# Side-chain swaps in a nanobody against LptC

The target is the LPS export ABC transporter periplasmic protein LptC, from Gemmatimonadota: MRHASRVVVMALAALGAACQNSAPPVPVASRTILPDSANQMMFGVRFNLADNGLRRAELFADTAYMYDENTRTELRKVNATFFKQGTGEKDATMTSLQATYNTRLGSMEGRGKVVVISADGRKLETPQLRYDPAKNEISSDSAFVMTEGRRRSEGIGFTSDPDLKTIRVFRNWKASGERVPIPKQ

The starting nanobody, our first running best, is: QVQLQESGGGSVQAGGSLRLSCVASGSIFFILRTDWYRQAPGKQRELVAGITSGGSTTYGDFVKGRFTISRDNAKNTVYLQMDSLKPEDTAVYYCAALAFDGGLTLDRYWGHGTQVTVSS

Computed backbone of the complex, before any changes:
Amino acid sequence: MRHASRVVVMALAALGAACQNSAPPVPVASRTILPDSANQMMFGVRFNLADNGLRRAELFADTAYMYDENTRTELRKVNATFFKQGTGEKDATMTSLQATYNTRLGSMEGRGKVVVISADGRKLETPQLRYDPAKNEISSDSAFVMTEGRRRSEGIGFTSDPDLKTIRVFRNWKASGERVPIPKQ
Amino acid sequence: QVQLQESGGGSVQAGGSLRLSCVASGSIFFILRTDWYRQAPGKQRELVAGITSGGSTTYGDFVKGRFTISRDNAKNTVYLQMDSLKPEDTAVYYCAALAFDGGLTLDRYWGHGTQVTVSS
């Protein structure tokens, strides 16, 4: 039923056609070349984010571009793990389409379909999220949706630990479902 | 994988000068930023100065123009020139670097520290 092997044989014959493909211009969607100032480009990078020796997060990105005399790093296809203080156990994960790392501040901003998933199953979605390793705090000024099982809540703007247990919502908090997370101080 | 070694510490009279050096070695792809911190007994570690790979500098407020950070890229060395030293500058001085190692992992690395003692 599966004929993938025959397609692989055709792909080997297409090695000659790859030479024909070397002339076309690079597709615009694959060109994230910022004007003239990128200092360096790296593939398959890892970031260890810590505060005073305390491990806070580990982040992987497919691509990194360094700008502004290496004070700003732009990342693509980001996957991060946040760690519990003192134990090294996973506290939450985050994914985003891109992120910015600020060398001077030691902070990170994720953008594009940001998803945070806590170890105990809370999920937060937002277009933009900042992480401060010194405070071990995620925050946003953007709209967000948080779910846990069948419960759903939303609002505009928040701060929280990465585990989403201590979320503080700035405006327009709404909740529905069987059980609502407690966002109060 | 990245190792930092401080040197140039010692004892000096108030008003004197010292020059600290921090040499980076090991499996280094690229150093983004190097900082000097200090820690006096019973006090928290505090930033003294920092310099980026591009030469941009920062200083702790207490420095008040007395210290100068600089870098020699060819030698992978960062210097802290400390002038007009005061007894309150007595501390262990630590070099720290934010760097990608040879495996493209960004991390912060610390030296072992060098003692600076300023007598009145």

Numbering runs sequentially along each chain, without an antibody scheme. Residues belong to the binder unless marked as the target's.

The site spans target strands bearing Met42, Val45, Phe47, Met66 and Tyr101, plus largely polar loops. The binder's CDR3 pairs backbone to backbone with target Arg46 and Asn48, while CDR1 and CDR2 reach the loops. All structures and binding effects here are model predictions, not experimental findings.

## Leu104Gly and Thr105Ser

With glycine in place of Leu104 and serine in place of Thr105, is binding tightened or loosened? Greatly loosened, the prediction suggests. Leu104 originally rests against target Met42 and Val45, and Thr105 against target Arg46. The mutant cannot be placed reliably, perhaps because glycine removes packing and makes the paired backbone too flexible.

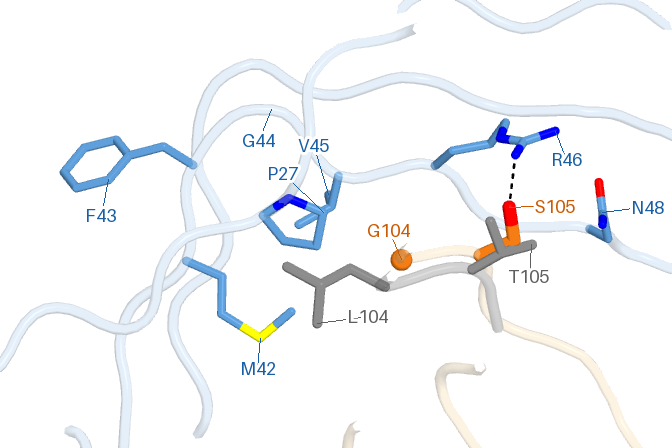
Gly104 and Ser105 (orange) overlay the old side chains (gray) near target Met42, Val45 and Arg46 (blue). Dashes in these pictures mark polar contacts in a single prediction; the discussion ignores those that don't recur across predictions.

## Thr57Gly and Asp107Asn

Would you expect glycine in place of Thr57 and asparagine in place of Asp107 to destabilise the complex? No, predicted stability stays about the same, and neither is kept. Position 57 makes no lasting contact either way. Asn107 preserves aspartate's hydrogen bond to target Asn48, suggesting that the charge is dispensable.

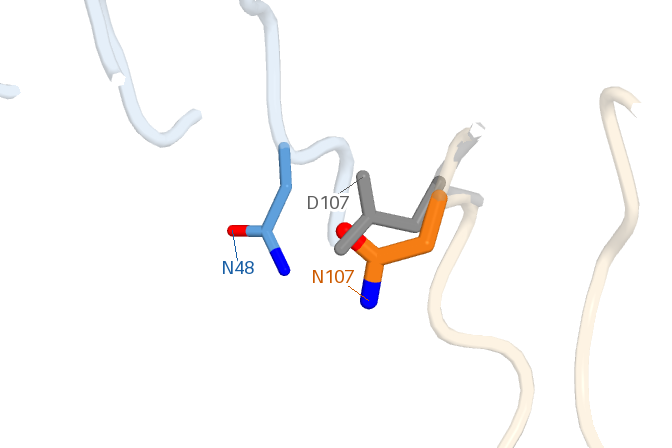
Asparagine replaces Asp107 beside target Asn48.

## Phe30Arg and Leu98Tyr

Gain, loss or no change from arginine in place of Phe30 and tyrosine in place of Leu98? A large predicted loss. Phe30 lies against target Met66 and Asn70, and Leu98 against target Tyr101, whereas the mutant finds no convincing fit. Charge beside methionine or crowding at 98 could be responsible.

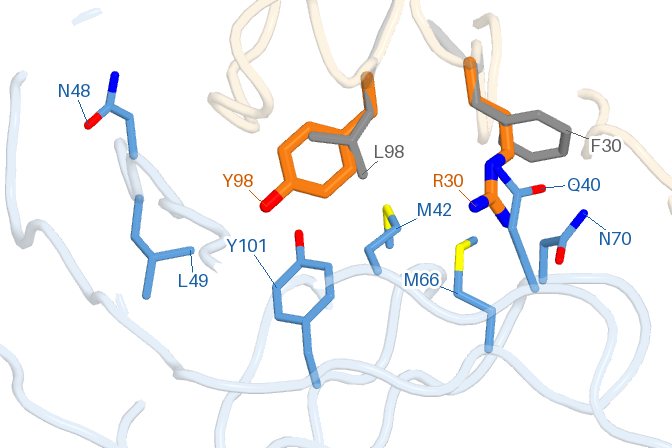
The Arg30 and Tyr98 swaps appear with target Met66, Asn70 and Tyr101.

## Gly54Lys and Leu106Asn

Does binding rise with lysine in place of Gly54 and asparagine in place of Leu106? No, it is predicted to fall sharply. Gly54 only grazes target Glu69, but Leu106 nestles against target Phe47 and Tyr101. The mutant's placement is uncertain; polar asparagine probably suits those rings poorly.

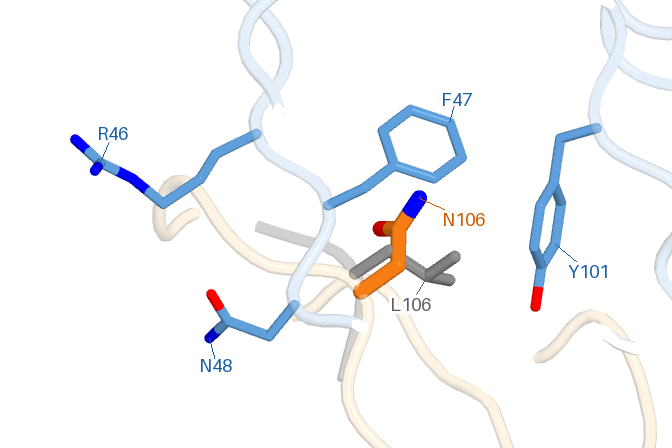
Asparagine replaces Leu106 near target Phe47 and Tyr101.

## Phe30Met and Ser56Glu

With methionine in place of Phe30 and glutamate in place of Ser56, does binding tighten or loosen? It loosens in the model. Met30 retains phenylalanine's partners, and Glu56 forms a salt bridge with target Arg104. However, the binder shifts: CDR3 gains contacts, while Phe29 leaves target Gln40 and Met42, and Leu32 leaves target Met66. Lost CDR1 packing may outweigh the additions.

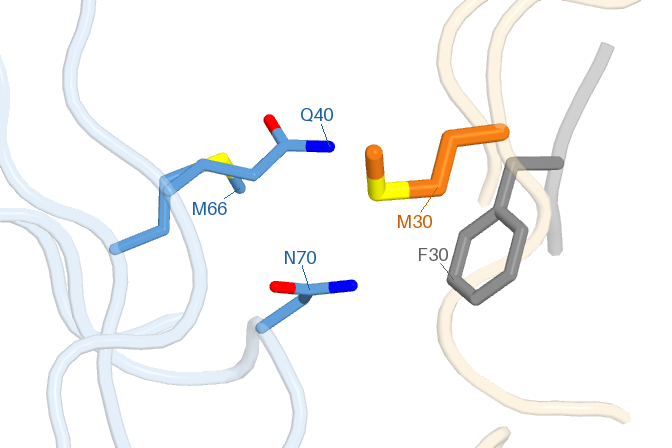
Methionine replaces Phe30 near target Gln40, Met66 and Asn70.

## Leu104Val and Leu106Phe

Should valine in place of Leu104 and phenylalanine in place of Leu106 destabilise the complex? Yes, severe destabilisation is predicted. Both leucines combine packing with backbone hydrogen bonds to the target strand, and no dependable arrangement emerges without them. Both replacements are hydrophobic, so shape apparently matters too.

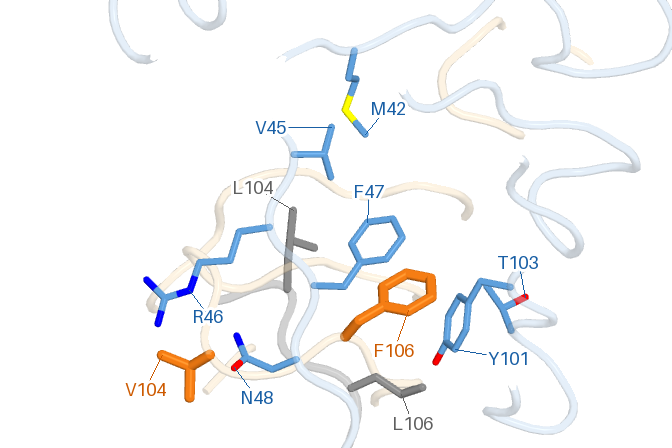
The Val104 and Phe106 swaps appear with target Met42, Phe47 and Tyr101.

## Gly55Arg and Phe100Val

Gain, loss or no change from arginine in place of Gly55 and valine in place of Phe100? A heavy computed loss. Gly55 has no regular partner, whereas Phe100 covers target Met42, Val45 and Phe47. Valine may be too short for that hydrophobic patch, though the mutant's contacts are unresolved.

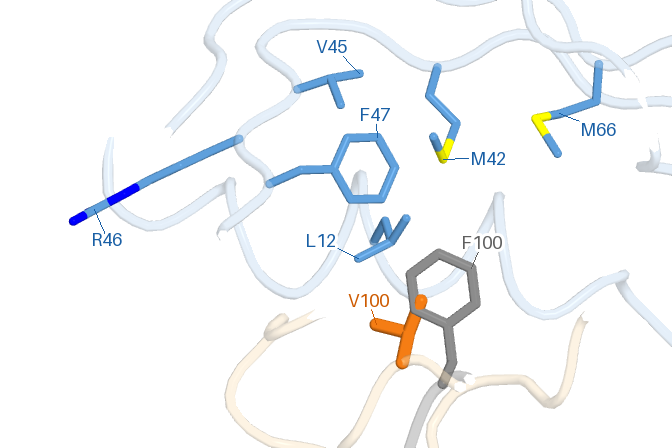
Valine replaces Phe100 near target Met42, Val45 and Phe47.

## Phe30Leu and Gly102Tyr

Does binding rise with leucine in place of Phe30 and tyrosine in place of Gly102? Yes, predicted binding rises, making this mutant the running best. Leu30 only brushes target Gln40, Met66 and Asn70, and position 102 still lacks a steady contact. Ser53 gains a hydrogen bond to the backbone of target Glu69, which may help, but the contacts do not reveal which swap matters.

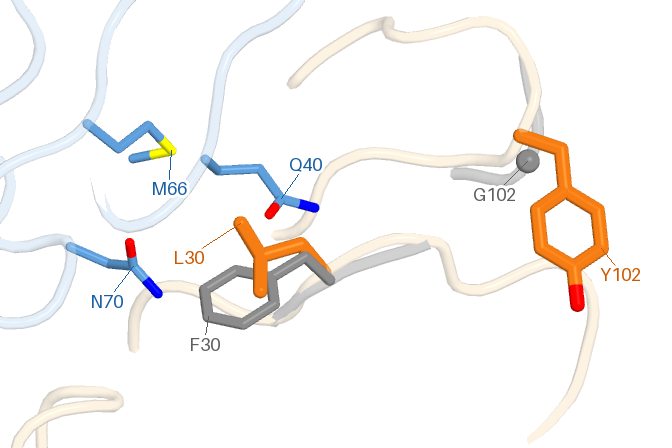
The Leu30 and Tyr102 swaps appear with target Gln40, Met66 and Asn70.

## Ser53Gly and Leu104Tyr

With glycine in place of Ser53 and tyrosine in place of Leu104, is binding tightened or loosened? Seemingly neither, as modelled, so the running best stands. Gly53 gives up hydrogen bonds to target Glu69 and Asn70. Tyr104 keeps leucine's contacts and adds target Phe43. Either both swaps are tolerated or their effects cancel.

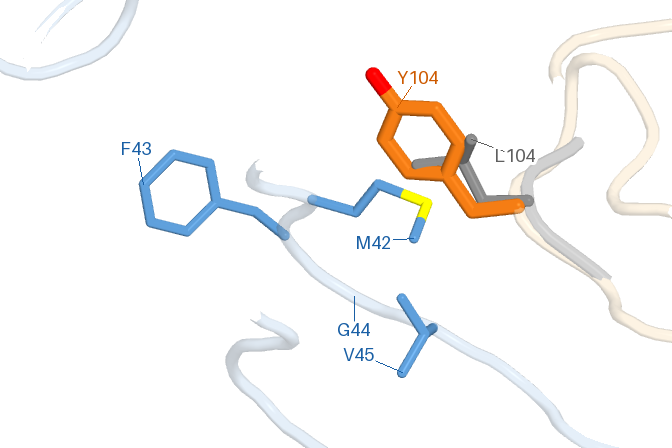
Tyrosine replaces Leu104 near target Met42, Phe43 and Val45.

## Arg33Asn and Phe100Val

Would you expect asparagine in place of Arg33 and valine in place of Phe100 to destabilise the complex? Yes, computed stability drops steeply. Asn33 merely skims target Thr103, where arginine packs, and CDR2 loses contacts with target Thr71 and Arg104. Val100 retains target Met42 but loses Val45 and Phe47, again suggesting inadequate reach.

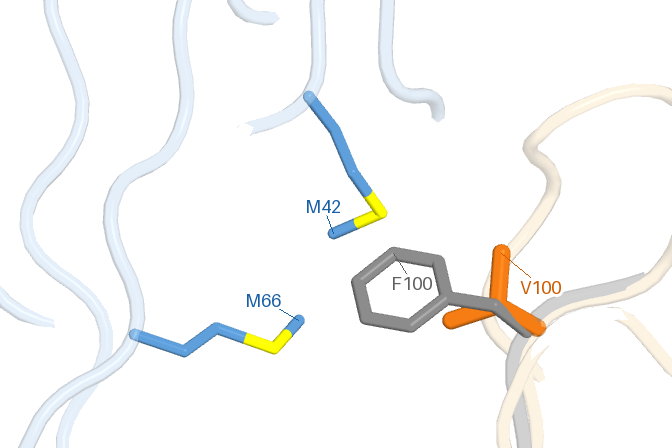
Valine replaces Phe100 near target Met42 and Met66.

## Thr58Ile and Phe100Leu

Gain, loss or no change from isoleucine in place of Thr58 and leucine in place of Phe100? A large loss is predicted. Thr58 hardly meets target Arg104, so suspicion falls on position 100. The mutant has no trustworthy placement; leucine may not cover the hydrophobic patch as a flat ring does.

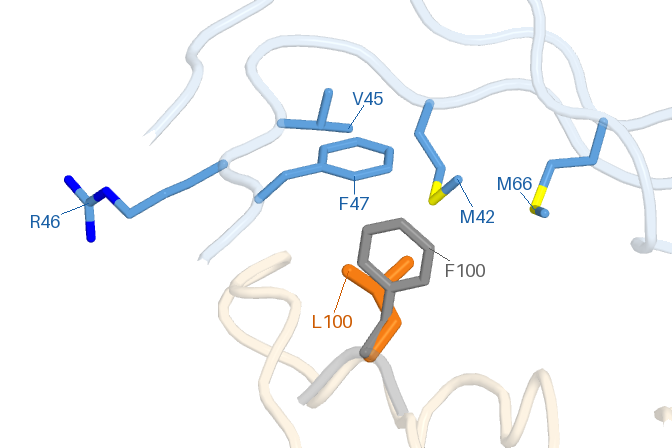
Leucine replaces Phe100 near target Met42, Val45 and Phe47.

## Leu32Tyr and Leu106Asp

Does binding rise with tyrosine in place of Leu32 and aspartate in place of Leu106? No, modelled binding plunges, and the binder's position becomes unclear. Tyrosine might crowd Leu32's spot against target Met66 and Thr103, while aspartate would bring charge to leucine's aromatic partners, target Phe47 and Tyr101.

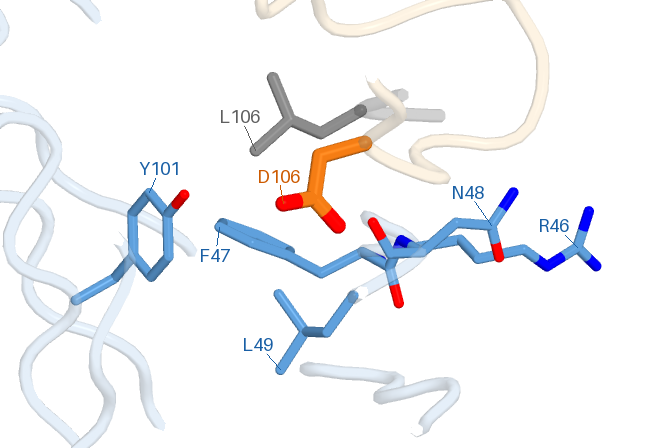
Aspartate replaces Leu106 near target Phe47 and Tyr101.

## Phe100Gln and Thr105Gln

With glutamine in place of both Phe100 and Thr105, is binding tightened or loosened? Much loosened, by prediction, with no settled geometry. A polar amide is probably a poor substitute for the ring on the hydrophobic patch, although disturbing Thr105's contact with target Arg46 could contribute.

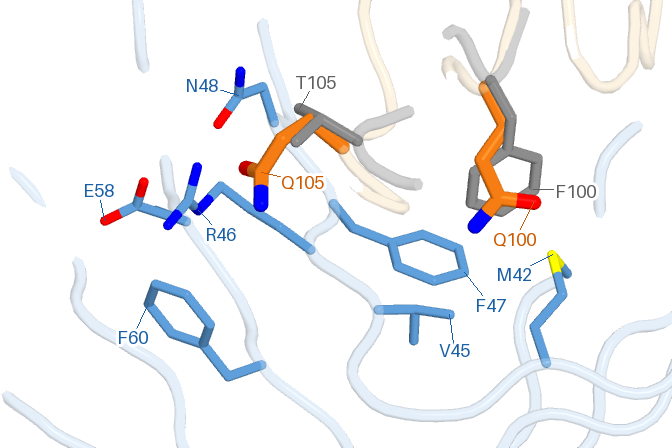
The Gln100 and Gln105 swaps appear with target Met42, Arg46 and Phe47.

## Ser53Gly and Phe100Ala

Should glycine in place of Ser53 and alanine in place of Phe100 destabilise the complex? Yes, it is predicted to be far less stable, with no reliable docking. Gly53 is tolerated alongside Tyr104, which implicates alanine: a methyl group is unlikely to span target Met42, Val45 and Phe47.

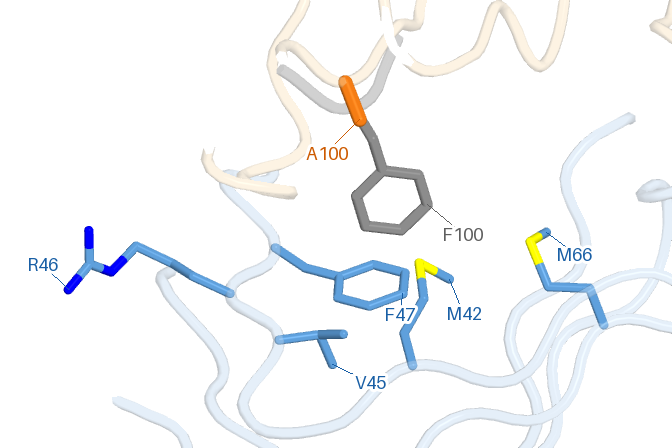
Alanine replaces Phe100 near target Met42, Val45 and Phe47.

## Arg33Lys and Gly54Asn

Gain, loss or no change from lysine in place of Arg33 and asparagine in place of Gly54? A predicted gain, and both join the running best. Lys33 touches target Thr103 more lightly than arginine, while Asn54 settles against target Glu69 and Thr71, plausibly suiting that polar loop. The binder shifts, bringing Phe100 onto target Met66 and Leu30 onto target Asn70, although Leu104 leaves target Val45 and Thr52 leaves target Thr71. Neither swap can be credited alone.

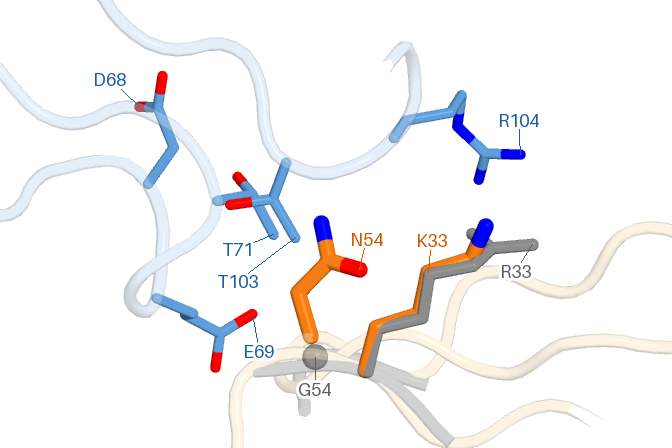
The Lys33 and Asn54 swaps appear with target Glu69, Thr71, Thr103 and Arg104.

## Asn54Ile and Phe100Met

Does binding rise with isoleucine in place of Asn54 and methionine in place of Phe100? No, computed binding falls a long way, leaving the new contacts undetermined. Isoleucine may mismatch the polar target loop, and flexible methionine may not reproduce the ring's broad packing.

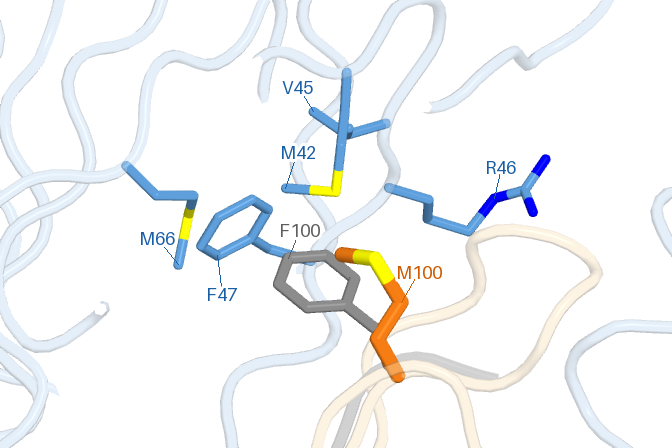
Methionine replaces Phe100 near target Met42, Val45, Phe47 and Met66.

## What LptC wants from a binder

The overall best carries Leu30, Lys33, Asn54 and Tyr102, and is predicted to bind far better than the start: QVQLQESGGGSVQAGGSLRLSCVASGSIFLILKTDWYRQAPGKQRELVAGITSNGSTTYGDFVKGRFTISRDNAKNTVYLQMDSLKPEDTAVYYCAALAFDYGLTLDRYWGHGTQVTVSS

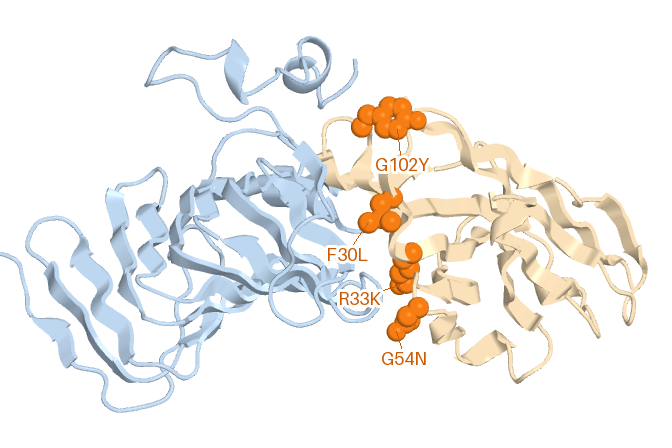
The final complex shows the target in pale blue and the binder in pale orange, with changed side chains as orange spheres.

The predictions favor a CDR3 that pairs with the backbone of target Arg46 and Asn48 while covering the neighbouring hydrophobic surface. They favor phenylalanine at 100, over target Met42, Val45, Phe47 and Met66, and leucine at 106, against target Phe47 and Tyr101. Position 104 appears to accept leucine or tyrosine, and 107 either aspartate or asparagine as a hydrogen-bond partner for target Asn48.

Around that core, the predictions favor Leu30 with Tyr102, and Lys33 with Asn54. Small polar CDR2 side chains meet the target loops, with Ser56 and Thr58 hydrogen-bonding to target Arg104.

They argue against replacing Phe100 or Leu106, shrinking Leu104, or trading CDR1 packing for a salt bridge. Because every mutant carries two swaps, each preference at a single position remains an inference.